The target is a sulfurtransferase from Pseudomonadota.

Target sequence: MPNGPLGATRTESPMSFNTLISAEQLATLLADTAANVLVCDCSYDLTNPAAGSASYRHAHIPGAVYVDLERTLSGQKTGRNGRHPLPAPASLAEALSGLGANTDTQLVCYDGAGGMFAARLWWLARWLGHDRVAVLDGGLAAWQAAGQPTEQGDGRTPARADFPVRAPLVATVDYDTVLANVARPTRVVLDARAADRFRGENETLDAVGGHIPNARNRFFRDNLGADGRFKSPERLRAEFSAVAGHTDGSALIAQCGSGVTACHNLLAMEVAGIPGAALYPGSWSEWSSRPGAPIATGSH

Starting minibinder: DDEEERDEFADKLFDYLLSVYKEYFANGQEMSEEEFKRRAQEFRDKNYPDIPSFSDDYYRYNYIMIRQALLV

A model of the two together, with the target as the first chain:
Amino acid sequence: MPNGPLGATRTESPMSFNTLISAEQLATLLADTAANVLVCDCSYDLTNPAAGSASYRHAHIPGAVYVDLERTLSGQKTGRNGRHPLPAPASLAEALSGLGANTDTQLVCYDGAGGMFAARLWWLARWLGHDRVAVLDGGLAAWQAAGQPTEQGDGRTPARADFPVRAPLVATVDYDTVLANVARPTRVVLDARAADRFRGENETLDAVGGHIPNARNRFFRDNLGADGRFKSPERLRAEFSAVAGHTDGSALIAQCGSGVTACHNLLAMEVAGIPGAALYPGSWSEWSSRPGAPIATGSH
Amino acid sequence: DDEEERDEFADKLFDYLLSVYKEYFANGQEMSEEEFKRRAQEFRDKNYPDIPSFSDDYYRYNYIMIRQALLV
């Protein structure tokens, strides 16, 4: 029988996964018929909204439910709040309740794209006060490589439960806060986008290319090693501290194009022991849409 | 060490494939997964011949991620 955290028995507050869970750990958890687990398939394709649910129907982890980035993990766009604004807290709580989650549920999030969408649900659960949420390290590919089965079809939705909105475990900042920080820097802005978009090149989605002045670039893919799993906590800590210049998460702001892959950097920082960074949900898509927003280009 | 070299190879490979994908994208073309894999094998054979090739799942995984990297 595997030992839980701190050597605890299975009758004590059982193993809780708050950042990453391995395919082996998840398989063990799912084999326990008494475990309260909800596996969420966050597969998505930003160029084809139907592809995520199609991927789910093609192959998903047994018992997994589909969770859609646009419909469930994003709120209403206004033209001034970015491409993936946060959902209303009550709306997200209602969606999770309808999928069978309650306060005791271990949420496990995965996708087929390195966790870039799964990390968004991970962050959002914590934003609603729920810390029993983890991303499957290595995603569906790691699950299959471990010899674990998949299911086809629409799946079954578990019986509805009660997932309340509780005090957030994570922080956000808005446009005005980030703008003030550009003028009087007290926090380092980390940008999770690819380096060329950070430089202002190859911008195809937003009206203007570039980055928030004084931001530093940490492409979210760099959180993953050659096997598609997250780098070790020690490597992540070293890499984030080199980019940020320090290891005080509360002095960091995470952003990207629309607040999705910034959550991947936030997850990686939690793995690295650098908690407390705020998300800027509007990110570049909001920033670049605001008249008069200052813009930098190039590597700095 | 071997882990560090493998990770360096993966990083350089990803950068190369992203640049190639961007060339297709700039020309209004879509790079197929098969061409993606072929270019990956070619890069590995030329630059890192002593490091084992990645699995088909690894190539599919990175192909999906690169398509999204242009959008997020």

All the structures and binding effects described here were computed by a prediction model, not measured in a laboratory.

## Design 1: E23K + Q68G

The first design, E23K + Q68G, outperformed the starting binder in silico and became the running best. Position 23, in the binder's first helix, made no steady target contact as glutamate or lysine. In its third helix, Gln68 had hydrogen-bonded to the target's Asp45 and Leu46 backbone and rested against Met116 and Phe117. Glycine only grazed that patch, but the binder's Tyr61 and Met65 reached target Ala113, and its terminal Val72 gained a backbone hydrogen bond with target Ser258. Perhaps the helix settled differently, though neither mutation was tested alone.

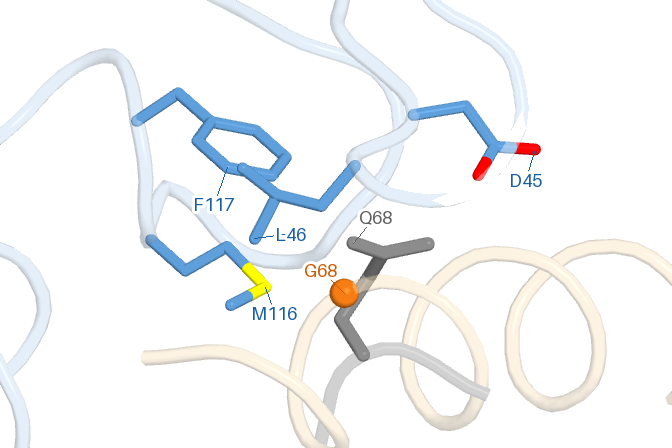
Q68G beside target Asp45, Leu46, Met116 and Phe117, with the old side chain gray, the new residue orange and the target's residues blue. Here and below, any dashes link polar atoms that lie close in one sampled model; the text goes by what most predictions agree on, which may be fewer bonds.

## Design 2: L70K

With L70K, predicted binding was reduced, and the mutation was dropped. Leu70, late in the third helix, had only brushed the target's Arg197 and Leu205. The variant could not be placed reliably on the target, so repulsion between lysine and Arg197 remained a guess.

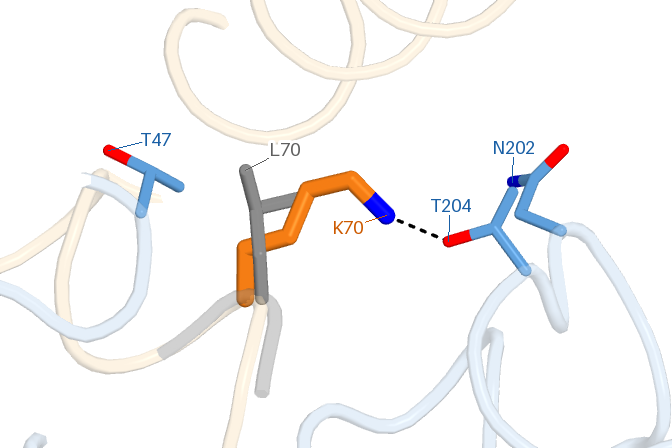
L70K with target Thr47, Asn202 and Thr204.

## Design 3: K22R + Y61R + I64H

K22R + Y61R + I64H was predicted to strengthen binding, and all three mutations were kept. In the first helix, Arg22 preserved lysine's salt bridge to target Asp196 and also lay against Arg197 and Asn202. In the third, Arg61 retained tyrosine's contacts with target Ala113 and Gly114, reached Gly228 and hydrogen-bonded to the Ala226 backbone. His64 settled against target Ala113, which isoleucine had merely skimmed. Arginine's long reach and hydrogen-bond donors suit exposed loop backbone, but the credit here belonged to the trio.

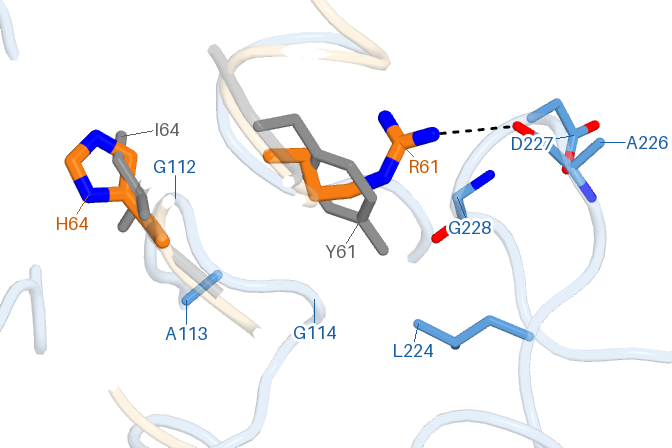
Y61R and I64H among target residues including Ala113, Gly114, Ala226 and Gly228.

## Design 4: N62D + M65E

Next came N62D + M65E, which underperformed the running best in silico and was set aside. Both new acids on the third helix formed salt bridges with target Arg221, where Asn62 had offered a hydrogen bond. However, Met65 had nestled among the target's Ala113, Gly114, Phe220, Arg221 and Leu224, and that packing vanished, as did the salt bridge from the binder's Asp11 to Arg221. The new charge pairs probably could not repay the loss of methionine from a largely nonpolar patch.

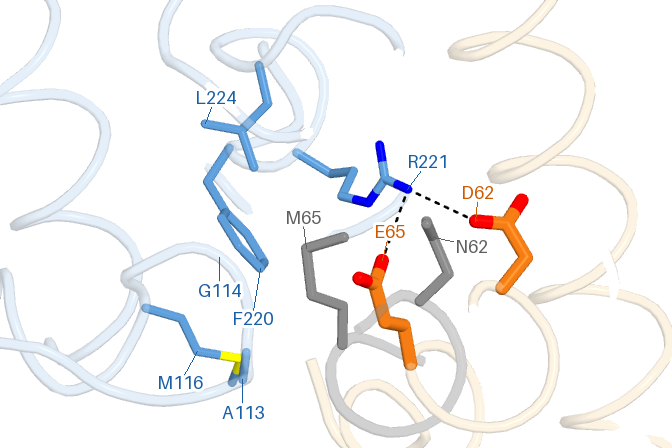
M65E and N62D with target residues including Ala113, Phe220, Arg221 and Leu224.

## Design 5: F14D + D57W

The pair F14D + D57W was predicted to be harmful and was discarded. Phe14, in the first helix, had lain against target Phe219 and Arg221. Aspartate formed a salt bridge with the arginine but gave up the aromatic neighbor. On the third helix, Trp57 kept Asp57's contact with target Ala141 and added Gln144, while the binder's Ala10, Tyr58 and Arg61 lost hydrogen bonds. Trading packing for charge near Arg221 may again have been costly, although the bulky tryptophan could have shared the blame.

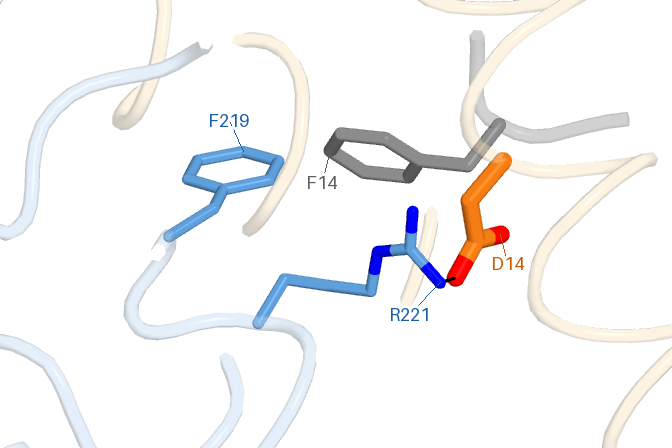
F14D beside target Phe219 and Arg221.

## Design 6: H64D

On its own, H64D was predicted to weaken binding, so histidine stayed. Both side chains touched target Ala113, and the contacts did not explain the difference. One possibility is that a carboxylate was poorly accommodated there without a positive partner.

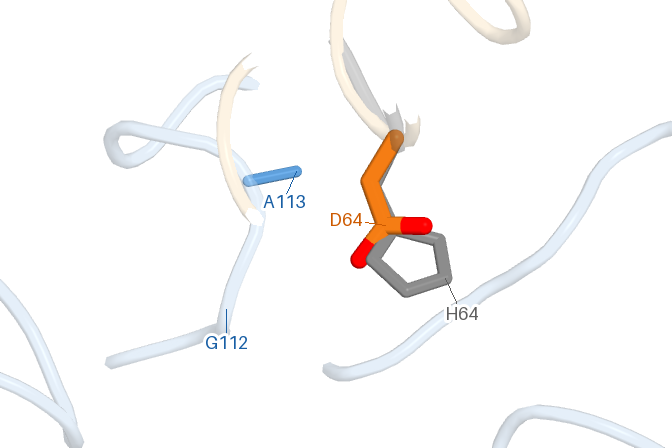
H64D next to target Gly112 and Ala113.

## Design 7: R61H

R61H underperformed in silico, leaving the running best as it was. Histidine stayed against target Ala113 and found a hydrogen bond to the Gly112 backbone, but it lost arginine's contacts with Gly114 and Gly228 and the bond to Ala226. The binder's Ala10 and Tyr58 also lost hydrogen bonds to target Arg221. The shorter side chain apparently could not span the target loops that arginine had bridged.

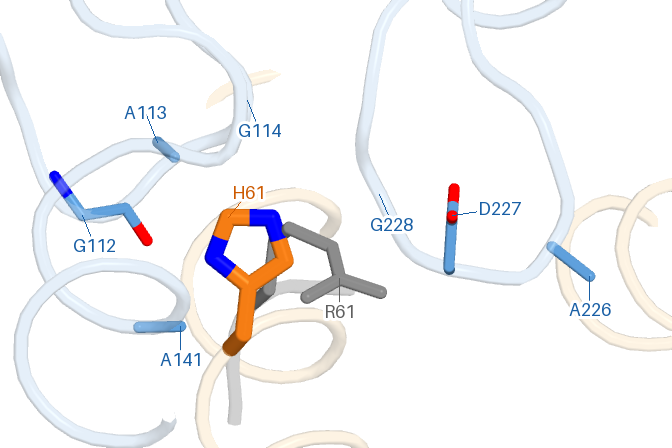
R61H with target residues including Gly112, Ala113, Gly114, Ala226 and Gly228.

## Design 8: D11T + N62T

Predicted binding improved with D11T + N62T, which became the running best. Asp11, in the first helix, had formed a salt bridge with target Arg221 while sitting near the negatively charged Asp222. Thr11 hardly reached Arg221, and Thr62 lost asparagine's hydrogen bond to it, making no steady target contact. Relief of the repulsion from Asp222 may have helped, but the contacts, mostly losses, gave no full explanation.

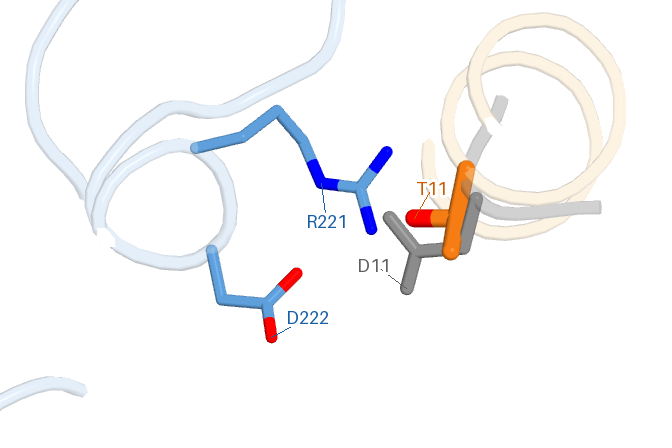
D11T near target Arg221 and Asp222.

## Design 9: A69E

The single mutation A69E was predicted to boost binding and was carried forward. Ala69, in the third helix, had touched only target Phe219. Glutamate kept that contact, hydrogen-bonded to the Ala194 backbone and formed a salt bridge with Arg197, which also bonded to the binder's backbone at positions 69 and 72. Here an acid added polar partners without sacrificing its position's packing. That probably outweighed losses elsewhere, including the hydrogen bond between the binder's Val72 and target Gly257.

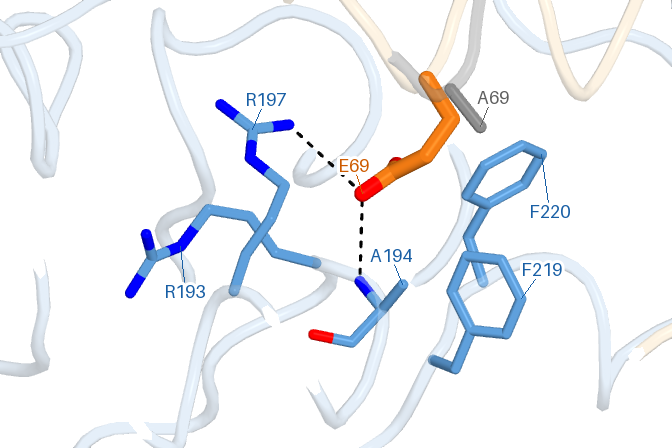
A69E with target Arg193, Ala194, Arg197, Phe219 and Phe220.

## Design 10: R22K + E69D

R22K + E69D was predicted to diminish binding, and neither mutation was retained. Lys22 kept the salt bridge to target Asp196 but no longer leaned on Arg197. Asp69 still reached target Ala194 and Phe219, yet it lost the salt bridge to Arg197 and sat near the like charge of Asp196. Both mutations preserved charge, so length and shape probably mattered: aspartate is one methylene shorter than glutamate.

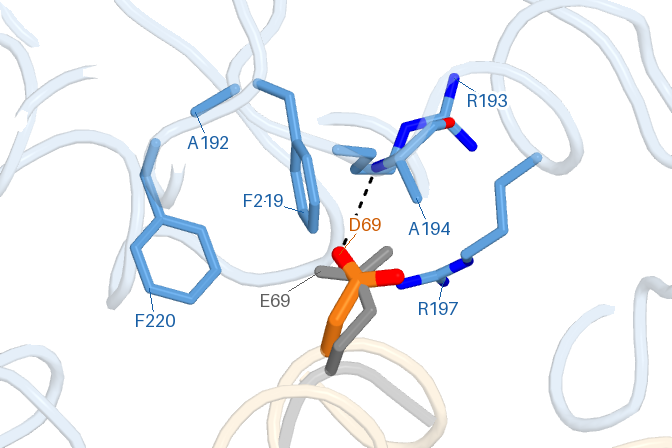
E69D with target residues including Ala194, Arg197 and Phe219.

## Design 11: R61H + E69D + V72F

With R61H + E69D + V72F, predicted binding was greatly reduced, and the running best stood. His61 made only glancing contact with the target loop from Gly112 to Gly114, and Asp69 again lacked the Arg197 salt bridge. At the binder's tip, Phe72 kept valine's contacts with target Leu46 and Val260 and added Tyr44, Leu69, His84, Met116 and Phe117. All that packing did not rescue the design. Because its companions had both appeared in underperforming designs, the phenylalanine's own effect remained unknown.

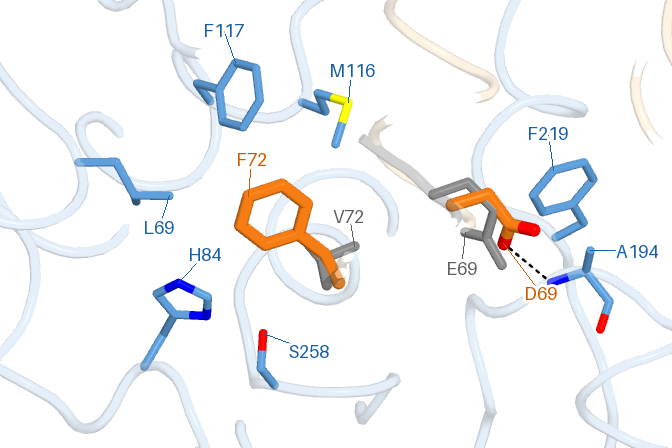
V72F and E69D with target residues including His84, Met116, Phe117, Ala194 and Phe219.

## Design 12: R61H + E69A

R61H + E69A underperformed the running best by a wide margin in silico and was dropped. His61 rested against target Gly112 and Ala141, without arginine's bond to Ala226. Ala69 kept only the contact with target Phe219, surrendering the bonds to Ala194 and Arg197. The binder's first helix picked up contacts with Ala226, but these seemed poor compensation for removing two residues that single mutations had each shown to be favored.

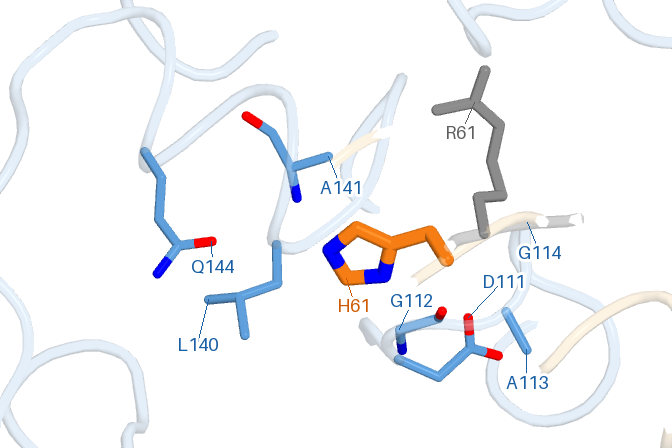
R61H with target residues including Gly112, Gly114 and Ala141.

## Design 13: F14L + R22M

Two first-helix mutations, F14L + R22M, were predicted to be very harmful and were not kept. Phe14 had covered target Phe219 and Arg221, while Arg22 had paired with Asp196. The variant had no trustworthy placement, so its contacts could not be read. Leucine lacks the flat aromatic face and methionine cannot form a salt bridge, and either loss might have loosened this helix.

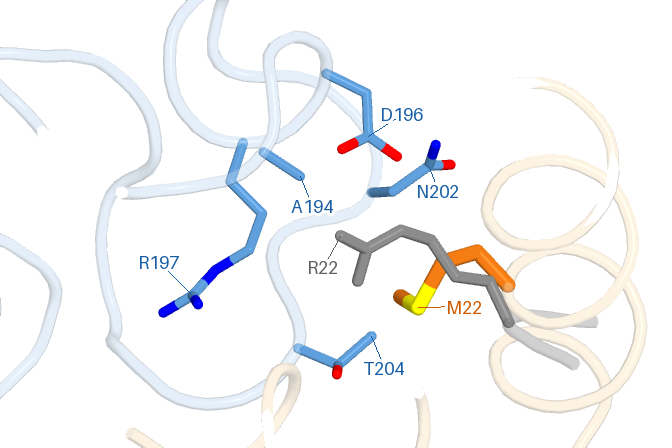
R22M with target Ala194, Asp196, Arg197, Asn202 and Thr204.

## Design 14: D57L + R61K

D57L + R61K was predicted to weaken binding sharply, so the running best held. Leu57 touched target Gln144 and Ala145, whereas aspartate had touched Ala141. Lys61 lay against target Ala113 and Gly114 but lacked arginine's contact with Gly228 and its bond to Ala226. The binder's Val72 also lost its hydrogen bond to target Arg197. Positive charge alone may have been insufficient at position 61, though the leucine's effect could not be separated.

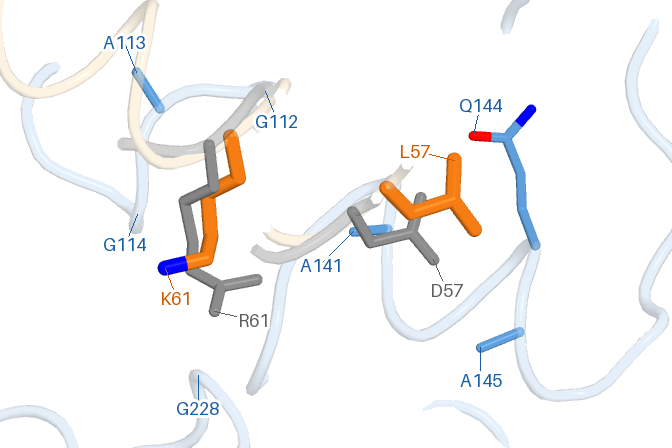
R61K and D57L with target residues including Gly114, Ala141, Gln144, Ala145 and Gly228.

## Design 15: F14Y + E69R

For F14Y + E69R, predicted binding was severely reduced, and both mutations were discarded. No dependable bound arrangement emerged, leaving only chemical inference. Arg69 would have put a positive charge where glutamate had paired with target Arg197, plausibly turning attraction into repulsion. Tyr14 added a hydroxyl to the ring that had faced target Phe219 and Arg221, with unknown effect.

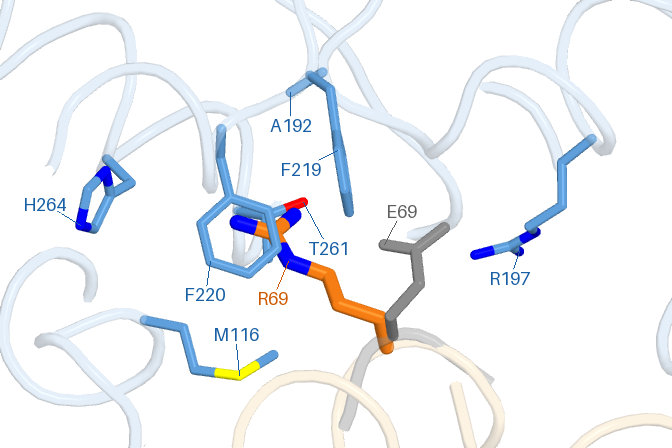
E69R, laid onto the earlier design's pose, with target residues including Arg197, Phe219 and Phe220.

## Design 16: F25Y + G68Q

F25Y + G68Q was predicted to be helpful and became the running best. In the first helix, Tyr25 touched target Thr204, as phenylalanine had. The restored Gln68 recovered its hydrogen bonds to target Asp45 and the Leu46 backbone, along with close contact with Met116 and Phe117. The binder's Asp7 and Ala10 also regained target Ala226, and its Leu18 reached Phe219.

Recall that removing this glutamine had been part of an improvement in the first design. Its value may have depended on the surrounding sequence, or the partner mutation may have driven either result.

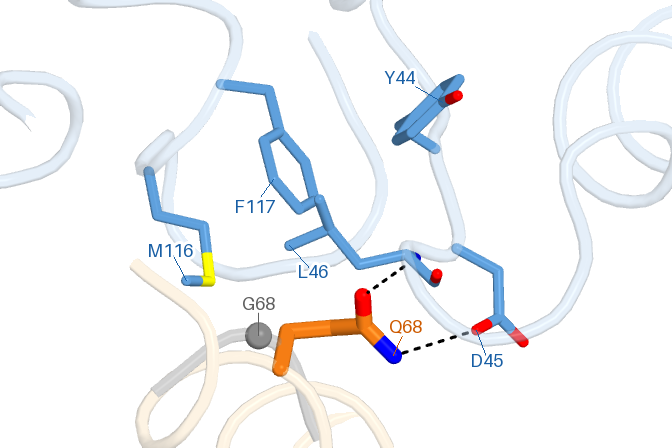
G68Q beside target Tyr44, Asp45, Leu46, Met116 and Phe117.

## What the predictions favored

Design 16 was the overall best and far outperformed the start in silico. It carried D11T + K22R + E23K + F25Y + Y61R + N62T + I64H + A69E, and its interface was predicted with confidence.

Final sequence: DDEEERDEFATKLFDYLLSVYRKYYANGQEMSEEEFKRRAQEFRDKNYPDIPSFSDDYYRRTYHMIRQELLV

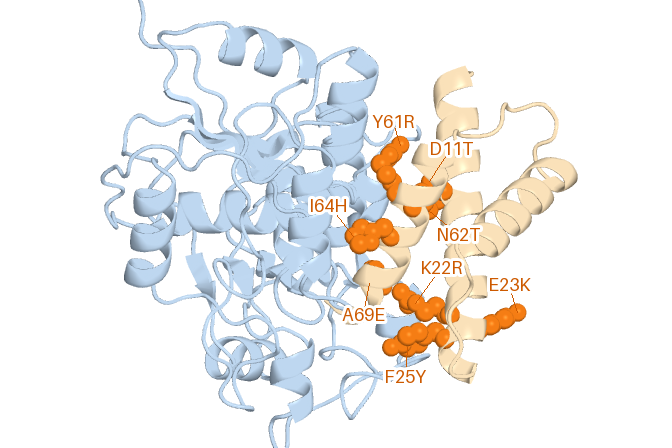
The whole final complex, with the target pale blue, the binder pale orange and side chains that differ from the start as orange spheres.

So what did this target want? On the binder's first helix, the predictions favored phenylalanine at 14 against target Phe219 and Arg221, and arginine at 22 opposite Asp196, although neither position was changed alone.

On the third helix, single mutations supported glutamate at 69, long enough to pair with target Arg197, histidine over aspartate at 64, and leucine over lysine at 70. Arginine was preferred at 61, but in the final model it rested on target Ala141, so its earlier Ala226 bond may not have been the whole reason. The binder's Met65, Leu71 and Val72 supplied nonpolar packing, its Arg67 and Gln68 engaged target Asp45, and its terminal backbone bonded to target Gly257 and Ser258.

The predictions disfavored designs that shortened the side chains at 61 or 69, reversed the charge at 69, or replaced Phe14 or Met65 with acids. Around target Arg221, they favored keeping the hydrophobic packing over adding salt bridges.